Mutating a nanobody against a DUF3830 family protein from Jiangella

The site on this DUF3830 family protein from Jiangella posed a problem of mixed chemistry. Its loops and strands set aromatic and aliphatic side chains among charges of both signs, so a binder had to cover greasy surface while accommodating the polar groups beside it. All structures and binding effects described here were predicted by computation, not measured.

Target sequence: MTQKRIRLESGGVAAEALLLEENAPKATAALWEMLAEPIERKLISAKWSGDVGVLHPGEGPLRDVAELENPVTSIYPGAVVMRPRGSEILIGYGVGEYRWAVGVDYTTRLAKIVTNRTEFLSVVARTADQGPSTITVGRV

Starting nanobody: QLQLVESGGGLVQAGGSMRLSCAASGSITDYLYGWHRQAPGKQRELVAAILDGRIAYDDSVKGRFTISRDNTKNTVYLQMNSLKVEDTAVYYCARFDSPSSEDPYWGQGTQVTVSS

Predicted structure:
């Protein structure tokens, strides 16, 4: 069985992330469907959640995925997690914890970065000091 | 399309009470709803928030304001007691789909004026 990967590119640096299809089947399938064409989004720092970059997918198949799959509260370097209904996708470049004004909450861990991790996470980290950037996400 | 409609604002004497309502055009579960206020010349600030069964208040209103919701009416409420002149502001209802939302859904706002 071929494991699906997505390509993440920002600031001229690209990485591949492995979709965790067995652990998050609905979220990964919906993300894959959305990526039939590459998407380009703003990448920002998620200051309340720690060392985490965030993009907002917008409308699309992820809005139909209300279930938490592979639930985690912690976000570690290279983890790719998603709020239910795809309201945001977060990428850990250090240590993070998903958090609202009312406290800690869960996300679906749906992918992990498996290539060029150190260099790519350095690019995501720059959003904390240099402000928003652009991220492109597509199928491998 | 989600719509948020605030109501219940107006003029009230200090020490008085007022209840604000925020009617949503769809289900309110699974989203954080917040009441925010903006006084003249100041930034909009979070006053109270509710996400399902969890609630948080700004320290300046704790013990005086109560946020609640009615899922069957898709409505979020802010009960304001012991009102002070410094509570005077435009109060906005907001829905956040995530903690880092750049574009939460905002209502139109409702003026609350507390006279001495």
């Amino acid at each position: 069985m071929t494991q699906k990967r997505i390509r993440l590119e920002s600031g001229g640096v690209a990485a591949e992330a492995l979709l965790l299809e067995e652990n998050a089947p609905k979220a990964t399938a919906a993300l894959w469907e959305m990526l039939a064409e590459p998407i380009e989004r703003k990448l920002i720092s998620a200051k309340w959640s720690g060392d985490v970059g965030v993009l907002h997918p917008g409308e699309g198949p992820l809005r139909d995925v209300a279930e938490l799959e592979n639930p985690v509260t912690s976000i570690y370097p290279g983890a790719v997690v998603m709020r239910p209904r795809g309201s945001e996708i977060l990428i850990g470049y250090g240590v993070g914890e998903y958090r609202w004004a009312v406290g800690v909450d869960y996300t679906t861990r749906l992918a992990k970065i498996v290539t060029n991790r150190t260099e790519f996470l350095s690019v995501v980290a720059r959003t904390a000091d240099q402000g928003p950037s652009t991220i492109t996400v597509g199928r491998v | 399309q989600l719509q948020l409609v605030e109501s219940g604002g107006g003029l009230v004497q200090a020490g008085g009470s007022m209840r604000l309502s925020c009617a949503a055009s769809g289900s309110i579960t699974d989203y954080l709803y917040g009441w925010h206020r903006q006084a003249p010349g100041k930034q909009r600030e979070l006053v109270a928030a509710i996400l399902d069964g969890r609630i948080a208040y700004d320290d300046s209103v704790k013990g005086r304001f109560t946020i609640s919701r009615d899922n069957t009416k898709n409505t979020v409420y802010l009960q304001m007691n012991s009102l002070k002149v410094e509570d005077t502001a435009v109060y906005y209802c907001a829905r956040f789909d995530s903690p880092s939302s750049e574009d939460p859904y905002w209502g139109q706002g409702t003026q609350v004026t507390v006279s001495s």

Residues are numbered sequentially along each chain, not by an antibody scheme. At the start, the nanobody's L32, L51, R54 and A56 gathered around target V102, and its D30 reached target R83 and R85. In CDR3, D97 contacted target R63 and S87, S98 and S100 hydrogen-bonded to target E88, P99 lay against target Y98, R99 and W100, and E102 paired with target K42.

Round 1. R54Y replaced a CDR2 arginine that rested on target V102, hydrogen-bonded to the backbone of target V104 and formed a salt bridge with target D105. The variant ranked lower than the starting design and was dropped. It could not be placed reliably on the target, but tyrosine lacks the charge to pair with D105, which was a likely cost.

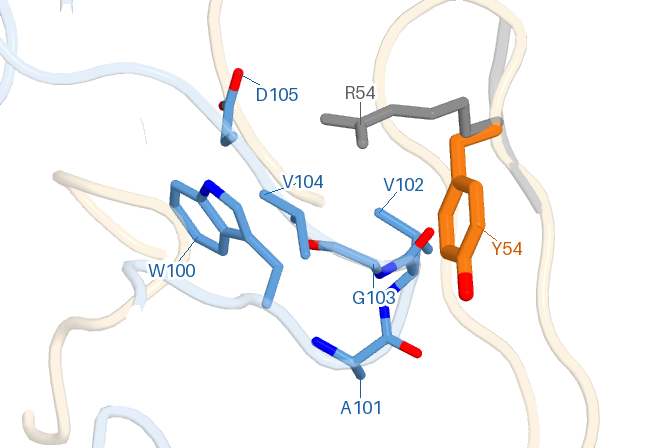
R54Y laid onto the earlier pose, with the old side chain in gray, the new one in orange and target residues W100 through D105 in blue. In every panel, a dashed line is a polar contact in that particular model; the text follows the consensus of the predictions, so the two can differ.

Round 2. S101D put an acid in CDR3, where the serine only grazed target H56 and E88. Predicted binding was much stronger, and this became the best design so far. The aspartate itself merely brushed target K47, H56 and E88. Beside it, however, the backbone of binder P99 gained a hydrogen bond to target W48, and binder S100 exchanged a bond to target E88 for one to the backbone of target K47. A negative charge near that lysine may have helped seat the loop.

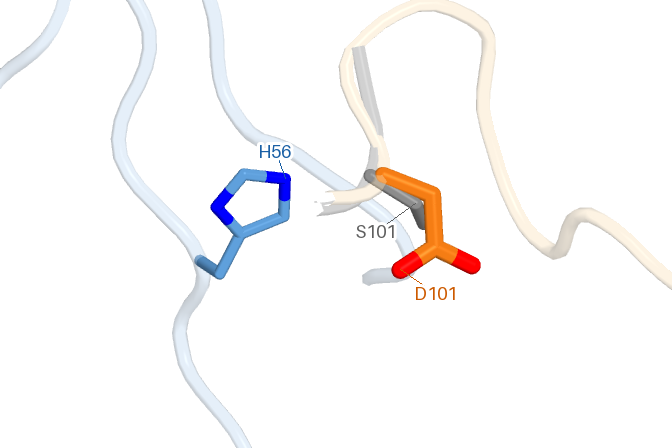
S101D shown with target H56.

Round 3. D30G removed the side chain of a CDR1 residue whose backbone hydrogen-bonded to target R83. The mutation was predicted to be tolerated, with no real gain, and was not kept. Glycine made only glancing contact with R83, and binder D97 lost its backbone bond to target S87, suggesting that neither bond contributed much.

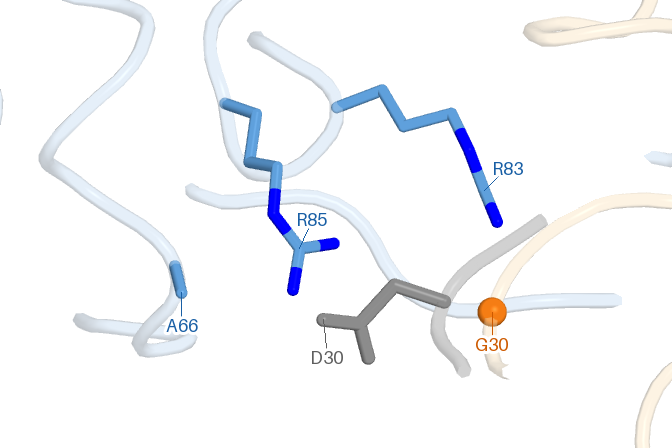
D30G shown with target A66, R83 and R85.

Round 4. S98G changed a CDR3 serine that sat against target S87 and E88 and hydrogen-bonded to the latter. The calculation strongly disfavored it. Glycine only skimmed target E88, Y98 and W100, and backbone bonds from binder D97 to target R83 and from binder S100 to target H56 disappeared. Losing the hydroxyl while adding flexibility probably loosened the loop.

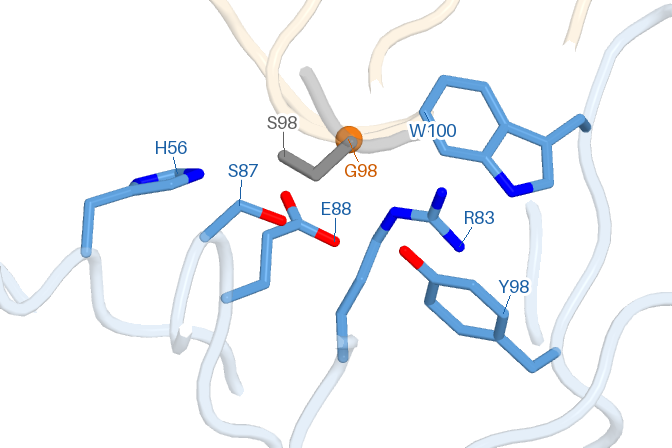
S98G among target H56, R83, S87, E88, Y98 and W100.

Round 5. I55T placed a smaller, polar residue in CDR2, where isoleucine had marginal contact with target V102. The predicted effect was negative. Threonine was just as peripheral, yet over in CDR3, P99 and S100 lost hydrogen bonds to target W48, K47 and H56. The local contacts did not explain this distant change.

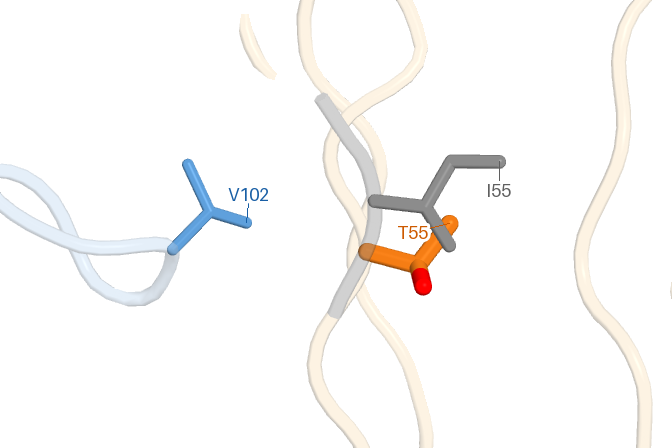
I55T shown with target V102.

Round 6. S98R put a long, basic side chain in place of the CDR3 serine that touched target S87 and bonded to target E88. It ranked higher, so the best design so far now carried S98R/S101D. Arginine lay along target H56 and E88 and hydrogen-bonded to both the backbone and side chain of target S87. Binder P99 also gained contact with target R83, although binder D30 and D97 lost their backbone bonds to the target. Arginine's reach and hydrogen-bond donors, next to an acidic residue, plausibly outweighed those losses.

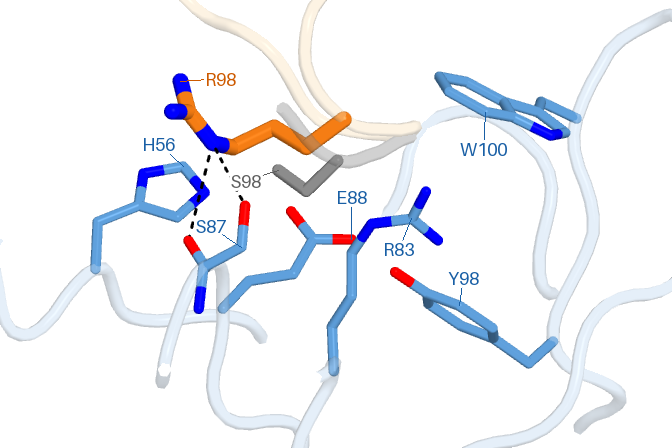
S98R among target H56, R83, S87, E88, Y98 and W100.

Round 7. D30G was tried on this new background, in which the CDR1 aspartate had no persistent partner on the target. The ranking was essentially unchanged, and aspartate stayed. Glycine found no partner either, consistent with a position outside the working interface.

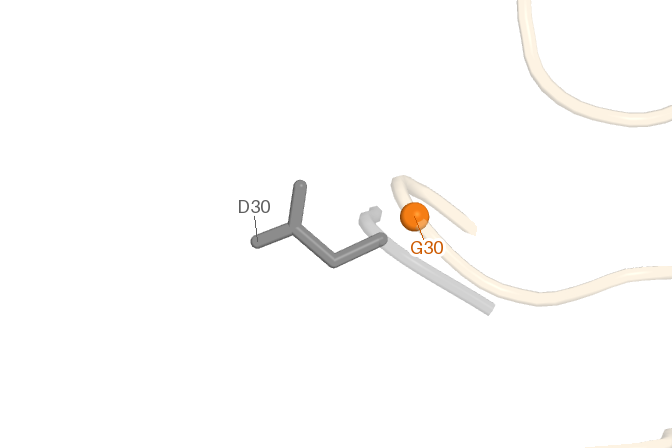
D30G, with no target residue near enough to draw.

Round 8. D103E lengthened a CDR3 acid that made no lasting contact with the target. Predicted binding was weaker. Glutamate was likewise unengaged, and while binder S100 gained hydrogen bonds to target H56 and E88, binder P99 came off target R99 and binder E102 off target I44. The extra methylene may have altered the loop's shape at the expense of packing.

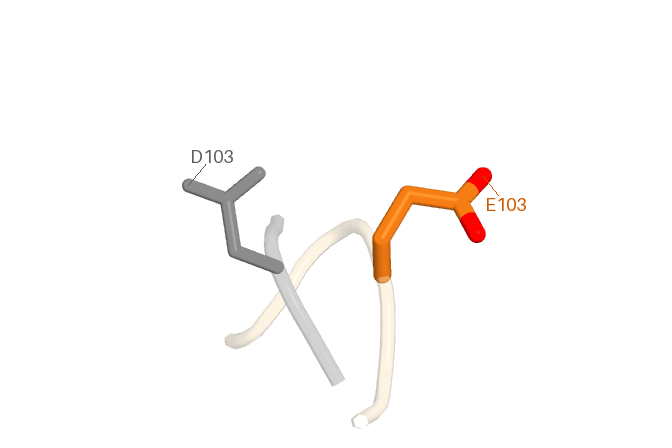
D103E with the earlier binder laid onto the new pose and no target residue within drawing range.

Round 9. R98H exchanged the CDR3 arginine that lay on target H56 and E88 and bonded to target S87. The variant ranked far lower. Histidine still touched those residues but made no hydrogen bond to them, and new links from binder D30 to target R85 and from binder R54 to the backbone of target V102 did not compensate. Taken with glycine, serine and arginine, this suggested that position 98 needed to hydrogen-bond to target S87 or E88.

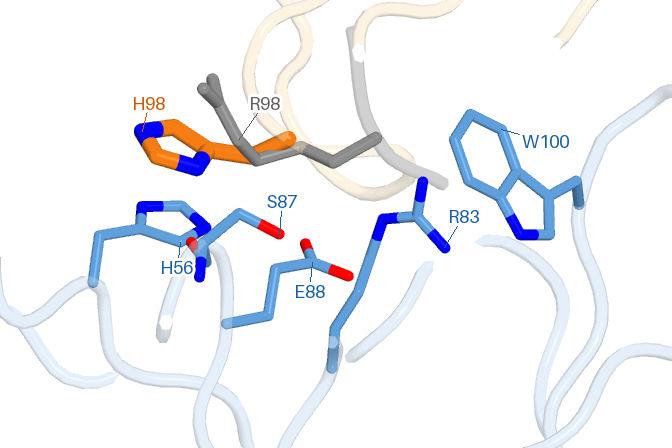
R98H among target H56, R83, S87, E88 and W100.

Round 10. E102P replaced the CDR3 glutamate that leaned on target K42 and I44 and formed a salt bridge with the lysine. It was predicted to be severely damaging. Proline held no stable contact and the nanobody shifted, so that its R98 lost a bond to target S87, its P99 left target R83 and its S100 left target V54, although its D30 regained target R83 and R85. Both the missing charge and proline's backbone constraint could have contributed.

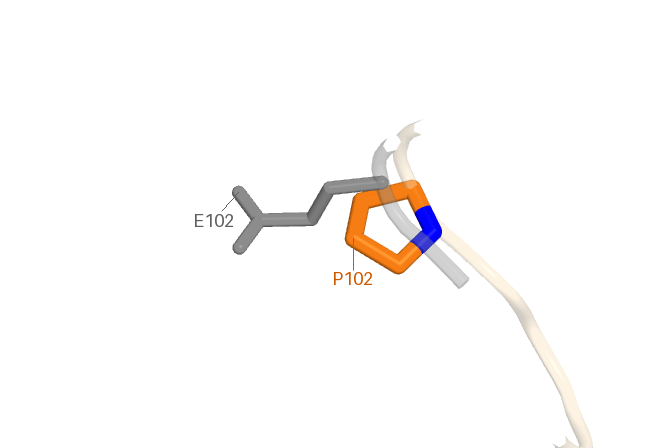
E102P with the earlier binder laid onto the new pose and no target residue close enough to show.

Round 11. D101N swapped acid for amide at a CDR3 position that had no steady hold on the target. The predicted effect was large and negative, and no dependable binding geometry emerged. Since asparagine is nearly the same size, and neutral serine had also fared much worse than aspartate, the charge probably mattered, perhaps through longer-range attraction to target K47.

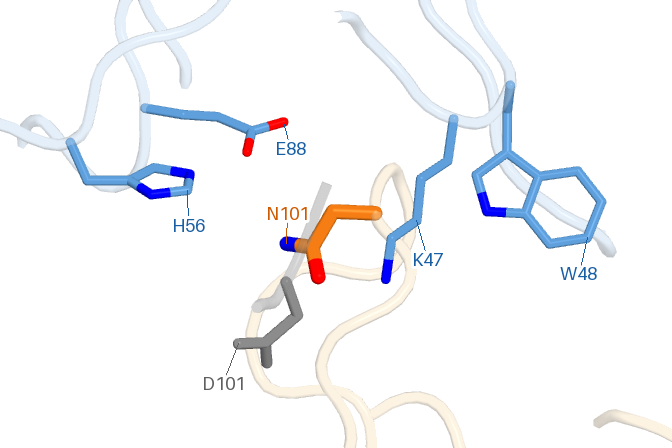
D101N laid onto the earlier pose, with target K47, W48, H56 and E88.

Round 12. S100Y introduced an aromatic ring where the CDR3 serine nestled against target V54 and bonded through its backbone to target E88. Predicted binding was far weaker. The complex was too uncertain for its contacts to be read, but tyrosine may simply have been too large for the space.

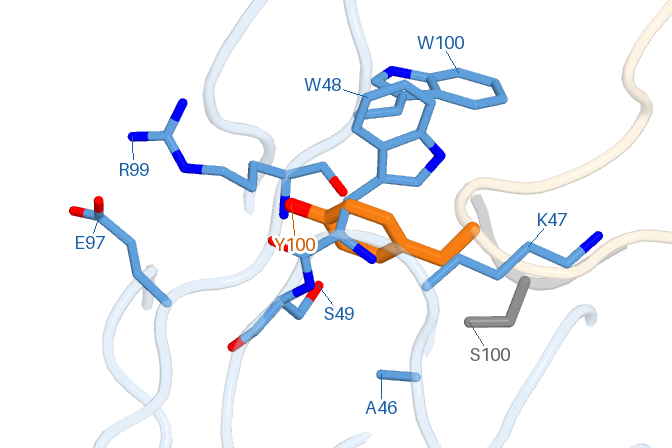
S100Y laid onto the earlier pose, with target residues including A46, K47, W48, R99 and W100.

Round 13. L51G stripped away a CDR2 side chain that packed against target W100 and V102. This was heavily disfavored by the calculation. Glycine no longer engaged the target and the pose moved, taking binder L32 and R54 off target V102 and breaking the arginine's bond to target V104. Binder L46 met V102 instead, and binder D30 paired with target R63 and R85. The original leucine appeared to have held a hydrophobic cluster together.

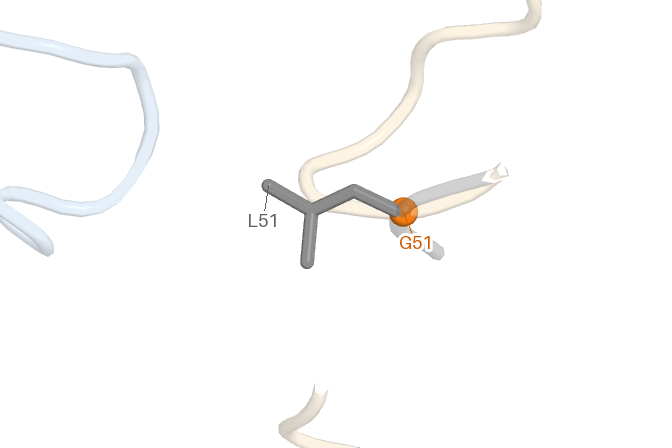
L51G with the earlier binder laid onto the new pose and no target residue near enough to draw.

Round 14. P99I replaced the CDR3 proline that fitted against target R83, Y98, R99 and W100 and made a backbone hydrogen bond to target W48. It ranked far below the best design so far, with no trustworthy placement on the target. Isoleucine is also nonpolar, so proline's compact ring and restricted backbone were probably what suited this spot.

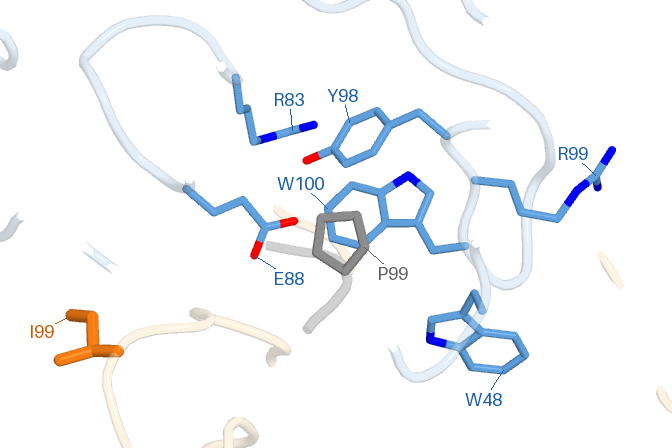
P99I laid onto the earlier pose, with target W48, R83, E88, Y98, R99 and W100.

Round 15. S100P altered the CDR3 serine that touched target V54 and bonded through its backbone to target E88. The mutation was predicted to be highly damaging, and the binding mode was left unresolved. Proline has no backbone NH and may have forfeited the bond to E88. With the tyrosine result, this pointed to a need for a small residue with an ordinary backbone.

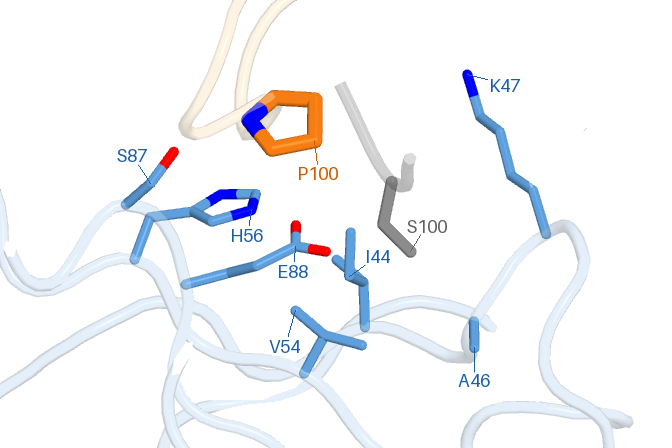
S100P laid onto the earlier pose, with target residues including K47, V54, H56 and E88.

Round 16. A56N put a larger, polar group where a CDR2 alanine met target V102. Predicted binding was much weaker. Asparagine kept that contact and added a hydrogen bond to the backbone of target A101, while binder S100 gained contacts with target W48 and E88. However, binder R98 lost a bond to target S87 and binder P99 parted from target R83. Accommodating the amide may have disturbed the seating of CDR3.

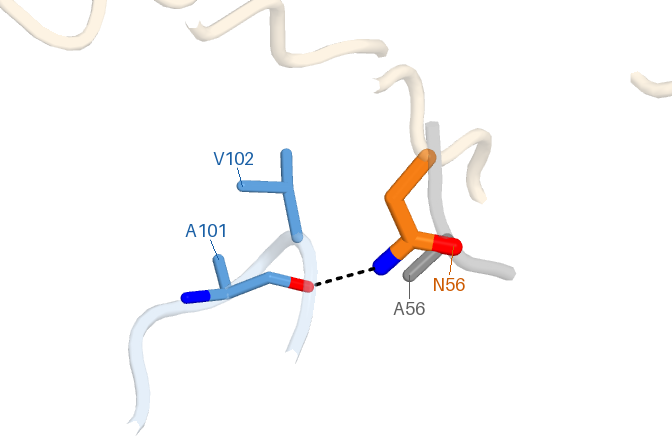
A56N shown with target A101 and V102.

The best design overall was S98R/S101D. It ranked far higher than the starting nanobody, and its interface was predicted with moderate confidence.

Final sequence: QLQLVESGGGLVQAGGSMRLSCAASGSITDYLYGWHRQAPGKQRELVAAILDGRIAYDDSVKGRFTISRDNTKNTVYLQMNSLKVEDTAVYYCARFDRPSDEDPYWGQGTQVTVSS

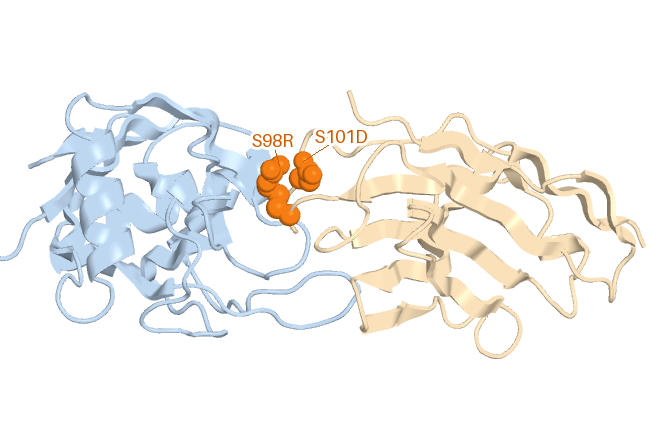
The whole final complex, with the target in pale blue, the nanobody in pale orange and the side chains changed by S98R/S101D as orange spheres.

The predictions favored a binder that engaged both the greasy loop and the polar surface beside it. On the loop, that meant hydrophobic side chains at binder L32 and L51 against target W100 and V102, a small nonpolar residue at binder A56, and an arginine at binder position 54 to reach target V104 and D105. In CDR3, they favored arginine at 98 to hydrogen-bond with target S87, proline at 99 against the target's aromatic residues, a small serine at 100 beside target V54, and glutamate at 102 to pair with target K42. Aspartate at binder position 101 was strongly preferred despite having no stable contact of its own.

The calculation disfavored removing the side chain at binder position 51 or 98, histidine at 98, isoleucine at 99, added bulk at 56 or 100, a neutral residue at 101, and proline at 100 or 102. Binder D30 was dispensable, but mutations at binder I55 and D103 were predicted to weaken binding, so having little contact with the target did not make a position safe to change.